Minibinder design against a cystatin domain-containing protein from Vibrio caribbeanicus

This site asks a binder to handle two kinds of chemistry at once. Its strands and loops expose hydrophobic leucine, isoleucine and methionine side chains, while an arginine, glutamates and polar backbone groups lie close by. Covering the greasy patches also takes water away from their polar neighbors, which then need suitable partners.

Target sequence: MKTSVIISIIASATLFGCSNAATSISNQKEQSYICQNKALAGGWSASDVTPEAKQAIALVIEKMGDDAELKRIDLVRIQIVSGMNYAVQFTLKNGEQWHAIVYRNLSNEYSIVEPAKLGILCQ

Starting binder sequence: SEEKIEKLDKKTVKFLMKFMDLNSIFKKLKKKGDKKGAKKVFKKIEKVYKKIIKVLDKLISISSGKARKKYKQQKKNLEAFFKAIQ

Modelled complex:
């Protein structure tokens, strides 16, 4: 029941190719799809910084370790799946910009889909 | 048209966020043993669930190809989830 949601949404779209240097080309195409402002079925759209987005980012920062301190949230993108995917960009107090993807399931449980990566999400 | 799909997608997001918030409250009330409160919240969950199904059915009816398949899958997953929490 709950497990089918996690698997079908994320892994198949981004990791279908391969785990080797799935390469900056593959990652660039995924980021491009996340950043497009098209109202397509299952597409990504802009979001305000909602409490839920803040909770998603807090989980990412927790996993980054004690040295990571949030300065500001730069960007939130959402995607309807069975629950909700959040693609987020944020800036730490040390000035580093990071991005990640978090899944919020229908039971309101948060899990990291793509761990924090240095750099911006959308050019 | 794309404009109509976009409006319905926005409705789906709005209702789905409410559905997930209510599910969180439902879980807390059940954990506390508040059966009366949980029953009241479940009725709210059911009402929002029906609204989401109605919007998804509309999206399915006006979409085609891969988009229609995605909306059908969203509907199936939501139905399975709702059956599981009853």
């Amino acid at each position: 029941m709950k497990t089918s949601v996690i698997i079908s949404i994320i892994a198949s779209a981004t990791l279908f190719g391969c785990s080797n240097a799935a390469t900056s080309i593959s990652n660039q195409k995924e980021q491009s799809y996340i950043c497009q402002n098209k109202a397509l079925a299952g597409g990504w759209s802009a979001s305000d910084v909602t409490p839920e987005a803040k909770q998603a980012i807090a989980l990412v920062i927790e996993k980054m370790g004690d040295d990571a301190e949030l300065k500001r949230i730069d960007l939130v993108r959402i995607q309807i799946v069975s629950g909700m995917n959040y693609a987020v960009q944020f800036t730490l107090k040390n000035g580093e910009q990071w991005h990640a993807i978090v899944y919020r399931n229908l039971s309101n449980e948060y899990s990291i889909v793509e761990p924090a990566k240095l750099g911006i999400l959308c050019q | 048209s794309e404009e109509k799909i976009e409006k319905l997608d926005k409705k789906t997001v709005k209702f789905l966020m409410k559905f997930m918030d209510l599910n969180s409250i439902f879980k807390k009330l059940k954990k506390k043993g508040d059966k009366k409160g949980a029953k009241k919240v479940f009725k709210k969950i059911e009402k929002v669930y029906k609204k989401i199904i109605k919007v998804l059915d509309k999206l399915i009816s006006i979409s085609s190809g891969k988009a229609r398949k995605k909306y059908k899958q969203q509907k199936k997953n939501l139905e399975a989830f709702f059956k599981a929490i009853q």

The 86-residue binder meets the target with its first and third helices. All complexes described here are computer models, and the binding outcomes drawn from them are predictions, not measurements. Each variant is made from, and compared with, the parent, meaning the best design up to that point.

1. M20V changes a residue in the binder's first helix, where Met20 rests against the target's Met84, Arg104 and Leu106. The predicted effect is negative. The variant does not settle into a reliable pose, so its contacts cannot be read. Valine is short, branches close to the backbone and is less at home in a helix, so it probably cannot fill the space that a long, flexible methionine covers. The starting design remains the parent.

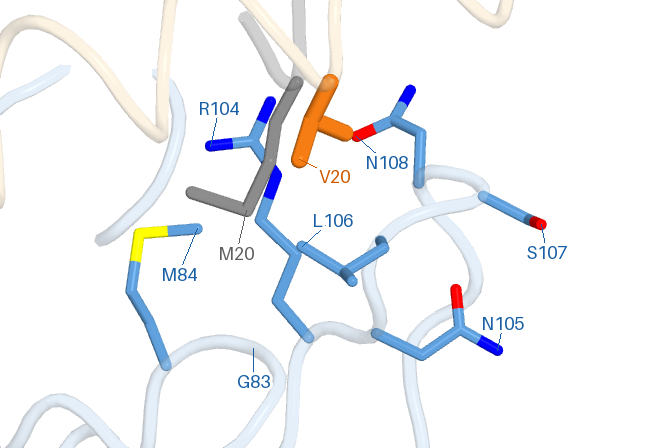
M20V beside target Met84, Arg104 and Leu106, with the old side chain in gray, the new one in orange and the target's residues in blue. These views use one predicted model apiece and draw its polar contacts as dashes; the text goes by what most predictions agree on, which may be fewer bonds.

2. F19W/A80L enlarges two binder side chains. Phe19, in the first helix, lies against target Leu106, while Ala80, in the third, has no consistent contact with the target. Together they have a negative predicted effect and are dropped. The placement of the binder becomes uncertain. Tryptophan may be too bulky beside Leu106, or the leucine may disturb the binder's own packing, but the two cannot be separated.

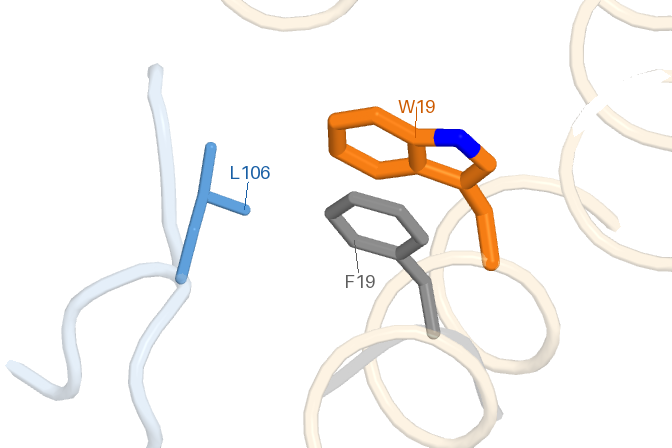
The F19W mutation with target Leu106.

3. V13M/D21L alters two first-helix positions. Binder Val13 sits on target Ile78 and Ile80, and binder Asp21 forms a salt bridge with target Arg104 while lying near the like-charged Glu52. The predicted effect is negative, and neither mutation is kept. No trustworthy pose emerges. Leucine would offer no partner to either charged target residue, and methionine may fit the isoleucines less snugly than valine, so either could be responsible.

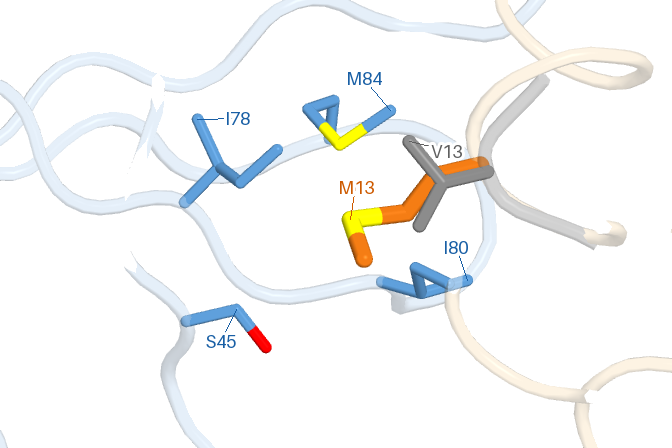
V13M near target Ile78, Ile80 and Met84.

4. M17L exchanges one hydrophobic residue for another in the first helix. Binder Met17 only grazes the target's Glu52, Met84, Tyr86 and Arg104. This conservative mutation has a negative predicted effect and is set aside. The model cannot place the binder with confidence, so any explanation is tentative. Leucine brings a branched, nonpolar side chain to largely polar surroundings, with less freedom than methionine to bend away.

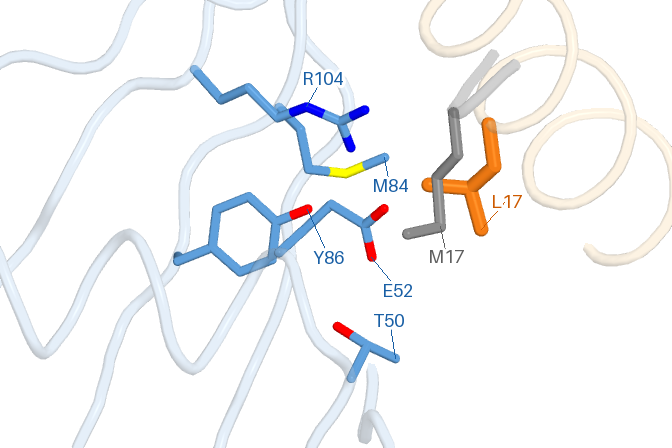
M17L among target Glu52, Met84, Tyr86 and Arg104.

5. N77Q/F81L changes the third helix, where binder Asn77 touches and hydrogen-bonds to target Ser82, and binder Phe81 lies against target Leu106 and Ser107. For this pair the predicted effect is negative, leaving the starting design as parent. The bound arrangement is poorly defined. Glutamine's extra carbon could misalign the hydrogen bond, and leucine lacks the broad face of an aromatic ring, though neither mutation is tested alone.

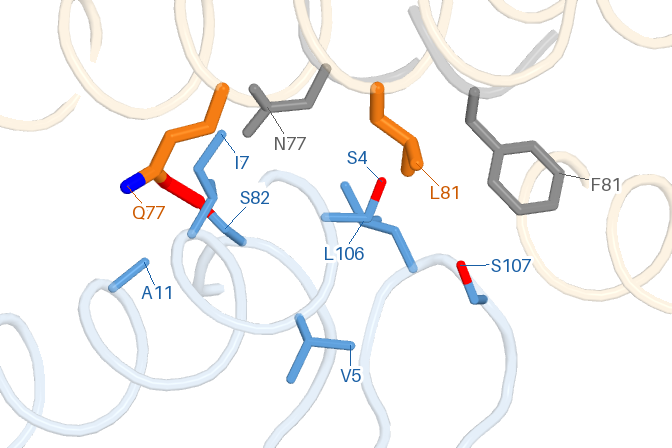
N77Q/F81L with nearby target residues, including Ser82, Leu106 and Ser107.

6. M17N/A67P makes one mutation in each contacting helix. Binder Met17 skims the area around target Glu52 and Arg104, and binder Ala67 just brushes target Ala41. The predicted effect is strongly positive, and this variant becomes the parent. Asn17 now hydrogen-bonds to Arg104, Pro67 still only brushes Ala41, and binder Phe81 loses its contact with Ser107. A neutral amide plausibly suits this spot because it can engage the arginine without repelling the glutamate. Proline might also help by stiffening the start of the third helix, so the gain belongs to the pair.

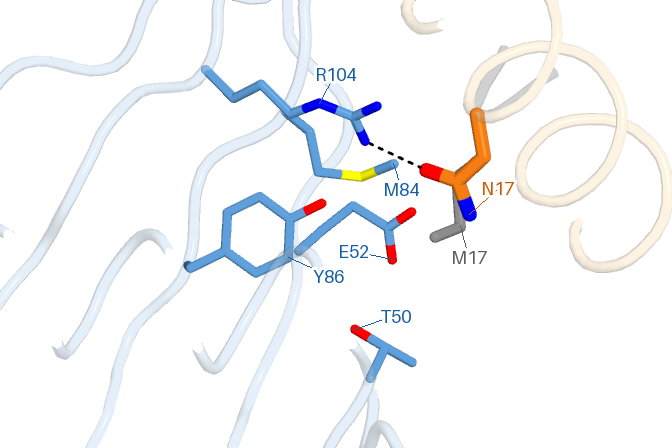
M17N with target Glu52, Met84, Tyr86 and Arg104.

7. D21R reverses a charge in the first helix. Binder Asp21 pairs with target Arg104 but also sits close to the negative charge of Glu52. The predicted effect is positive, and the new parent carries M17N/D21R/A67P. Arg21 forms a salt bridge with Glu52, which probably helps by turning a repulsion into an attraction while Asn17 still attends to Arg104. The packing shifts too. Binder Met20 trades Met84 for Gly83 and Asn108, Tyr71 reaches target Leu40, and Val13 moves off Ile80.

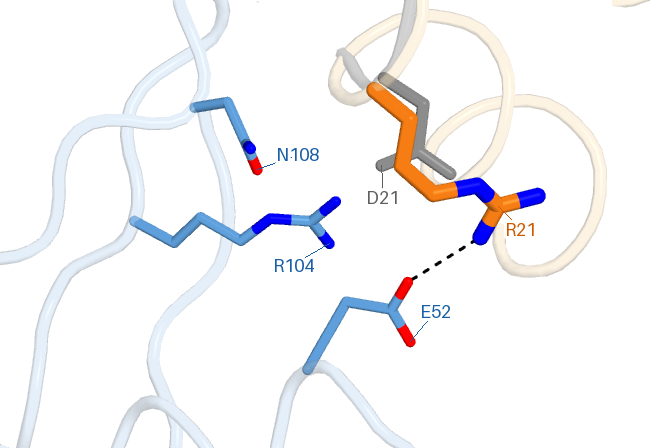
D21R with target Glu52, Arg104 and Asn108.

8. T12H puts an imidazole ring in the first helix, where binder Thr12 leans on target Ile80. The result is a negative predicted effect, so threonine stays. His12 still touches Ile80, but binder Asp9 loses its hold on target Leu40, including a backbone hydrogen bond. Other contacts appear, such as a hydrogen bond from binder Tyr71 to the backbone of Ala41. The larger polar ring may sit less comfortably on isoleucine and nudge the helix.

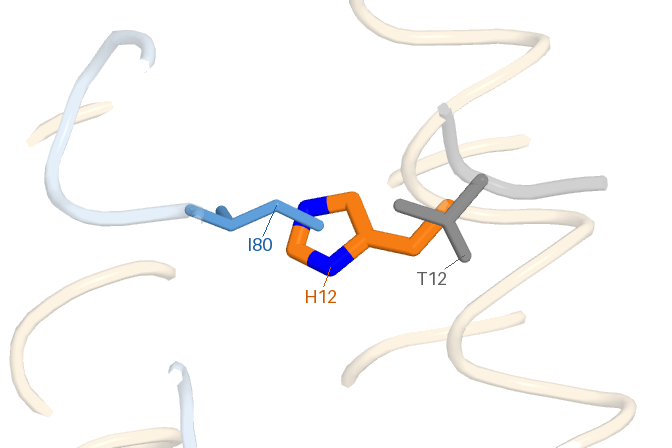
T12H next to target Ile80.

9. S24G removes the small first-helix side chain with which binder Ser24 touches target Asn108. The predicted effect is neutral, and the parent is retained. Gly24 makes only glancing contact with Ser107 and Asn108, while binder Met20 shifts from Asn108 to Met84. The serine's contact seems to contribute little.

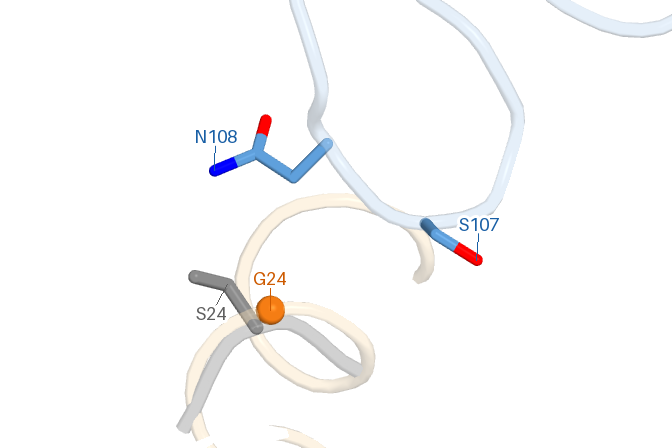
S24G near target Ser107 and Asn108.

10. K27E reverses another first-helix charge, that of binder Lys27, which forms a salt bridge with target Glu109. Here the predicted effect is strongly negative, and lysine is kept. Glu27 finds no lasting partner on the target, and binder Asp9 loses its contacts with Leu40. A new salt bridge between binder Glu2 and target Lys38 does not make up the loss. The likely cause is that an attraction to Glu109 is replaced by a charge that avoids it.

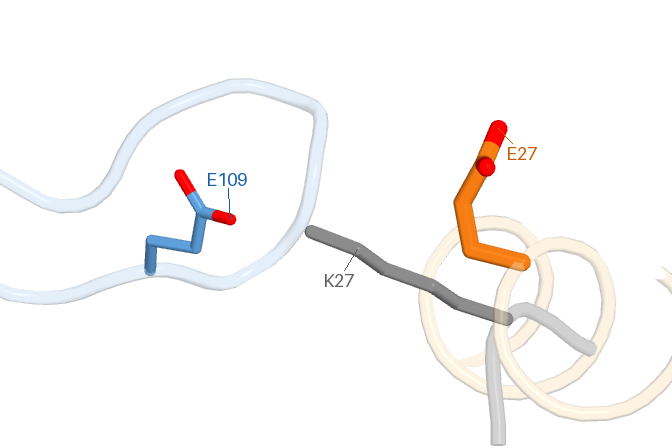
K27E with target Glu109.

11. F81H swaps one ring for another in the third helix, where binder Phe81 rests on target Leu106. The predicted effect is negative by a wide margin, so the parent stands. His81 touches Ser107 as well as Leu106, while binder Asp9 and Leu16 come away from Leu40 and Ile80, respectively. Histidine is smaller and more polar, and is probably a poor cover for a leucine even when it stays in contact. A large hydrophobic ring would also fit the result of variant 5.

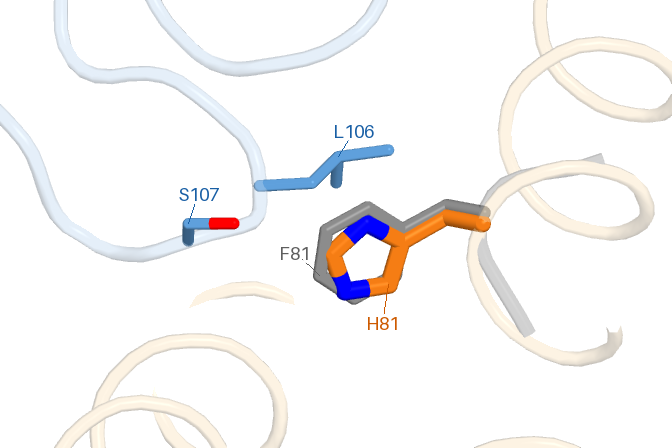
F81H with target Leu106 and Ser107, shown with the old binder superimposed on the new pose.

12. S63T adds a methyl group in a binder loop, at a serine that makes no regular contact with the target. Its predicted effect is negative, and it is not carried forward. Thr63 also stays clear of the target. Elsewhere, binder Gln74 loses its hydrogen bond to the Leu40 backbone and Tyr71 gains one to the Ala41 backbone. The contacts offer no direct explanation, though a change in loop shape is possible.

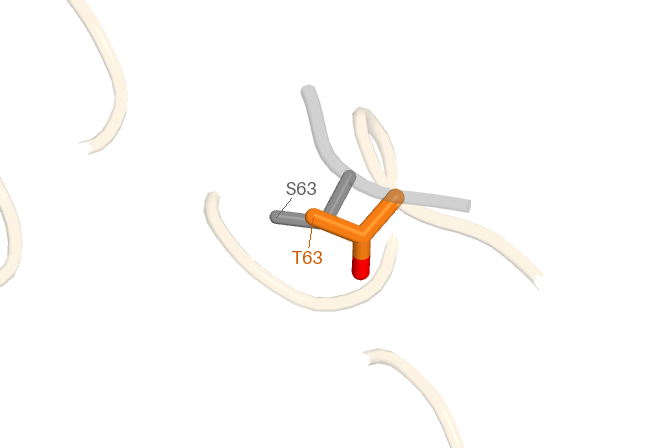
S63T, with no target residue near enough to be drawn.

13. D9L replaces an acidic residue in the first helix. Binder Asp9 both touches target Leu40 and hydrogen-bonds to its backbone. The predicted effect comes out negative, and aspartate remains. Leu9 lies against Ala39 and Leu40 but cannot make that hydrogen bond with its side chain, and binder Tyr71 and Gln74 also lose their contacts with Leu40. This loop appears to gain more from a polar partner for its backbone than from extra hydrophobic cover.

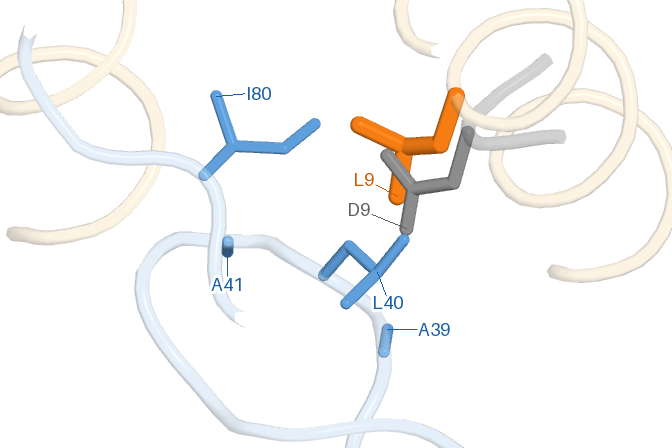
D9L with target Ala39, Leu40, Ala41 and Ile80.

14. Y71L removes an aromatic ring from the third helix, where binder Tyr71 lies across target Leu40 and Ala41. This has a negative predicted effect, and the parent is unchanged. Leu71 reaches only Ala41, binder Lys70 loses its contact with that alanine, and Asp9 lets go of Leu40. Leucine is probably too short to span the loop as tyrosine does.

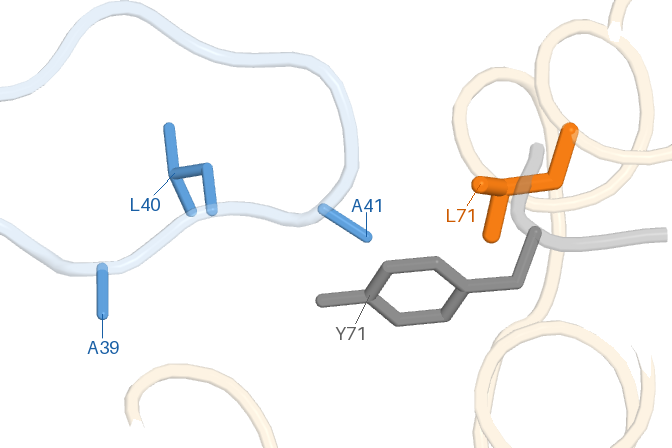
Y71L beside target Ala39, Leu40 and Ala41.

15. N17D/N23S changes two hydrogen-bonding residues in the first helix. Binder Asn17 bonds to target Arg104, and binder Asn23 bonds to the backbone of Leu106. Their combined predicted effect is strongly negative, and both are discarded. Asp17 forms a salt bridge with Arg104 but brings a negative charge close to Glu52, much as Asp21 does in the starting design. Ser23 loses the backbone hydrogen bond and hardly reaches Leu106. Both the repulsion and the lost bond could contribute.

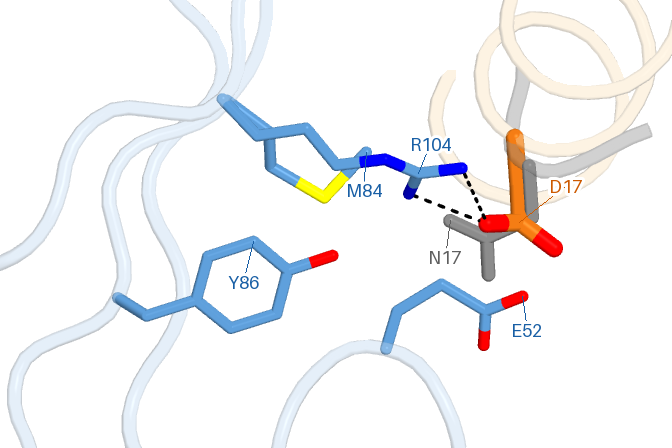
N17D with target Glu52, Met84, Tyr86 and Arg104.

16. Y71W installs a larger ring in place of binder Tyr71, the third-helix residue that covers target Leu40 and Ala41. A large negative effect is predicted, so tyrosine stays. Trp71 touches Ala41 and Ile80 but not Leu40, and binder Asp9 loses its contacts with Leu40 as well. Taken with variant 14, this suggests that shape matters more than bulk, since both a smaller and a larger side chain give up Leu40.

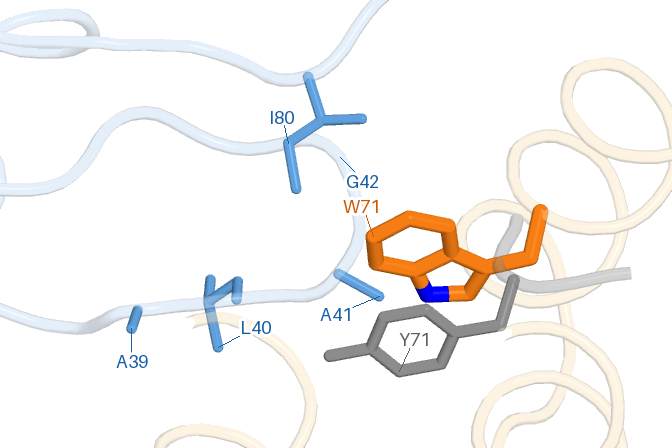
Y71W near target Leu40, Ala41 and Ile80.

17. D9L/N17D combines two first-helix mutations, at binder Asp9, which bonds to the target's Leu40 backbone, and binder Asn17, which bonds to Arg104. The predicted effect is negative, and the pair is not adopted. Leu9 again covers Ala39 and Leu40 without the hydrogen bond, and Asp17 again pairs with Arg104 while sitting near Glu52. D9L is unfavorable alone, so the share of N17D is unclear. The steeper drop in variant 15 hints that Asn23 matters, although no variant isolates it.

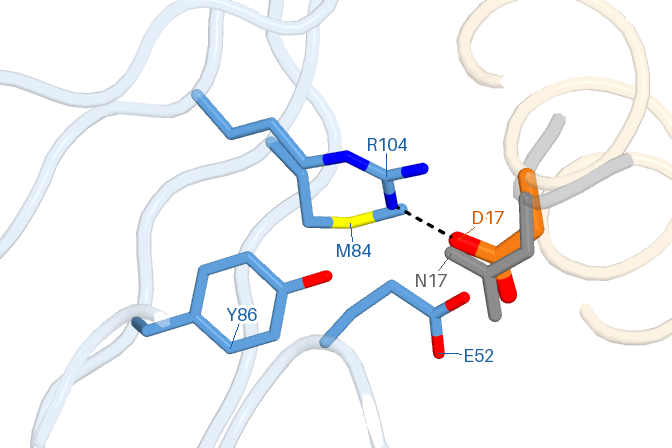
N17D, from the D9L/N17D variant, with target Glu52, Met84, Tyr86 and Arg104.

The best design overall is variant 7, carrying M17N/D21R/A67P. It is predicted to bind far better than the starting design, and its interface is modeled with confidence.

Final binder sequence: SEEKIEKLDKKTVKFLNKFMRLNSIFKKLKKKGDKKGAKKVFKKIEKVYKKIIKVLDKLISISSGKPRKKYKQQKKNLEAFFKAIQ

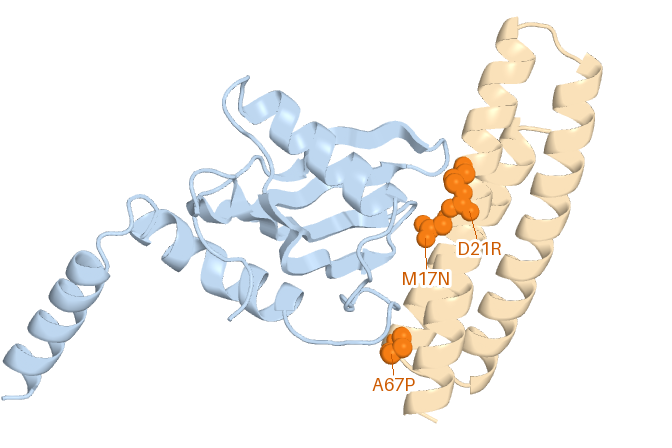
The whole final complex, with the target in pale blue, the binder in pale orange and the side chains that differ from the start as orange spheres.

The predictions favor a binder that covers this target's hydrophobic patches with well-fitting side chains. Binder Phe19, Met20 and Phe81 surround target Leu106, with the clearest support for a long, flexible residue at 20 and a nonpolar ring at 81. Binder Thr12, Val13 and Leu16 cover target Ile78 and Ile80, and Tyr71 suits the loop at Leu40 and Ala41.

Around these patches, the predictions favor matched polar partners. Positive side chains at binder positions 21 and 27 meet target Glu52 and Glu109, and a neutral amide at 17 engages Arg104, although its benefit is seen only together with Pro67. Binder Asp9 and Gln74 hydrogen-bond to the Leu40 backbone, and Asn23 to that of Leu106. Position 24 tolerates the loss of its side chain. The models argue against acidic residues near the target's glutamates, histidine on its hydrophobic patches, leucine or tryptophan at 71, and giving up a backbone hydrogen bond for more hydrophobic contact.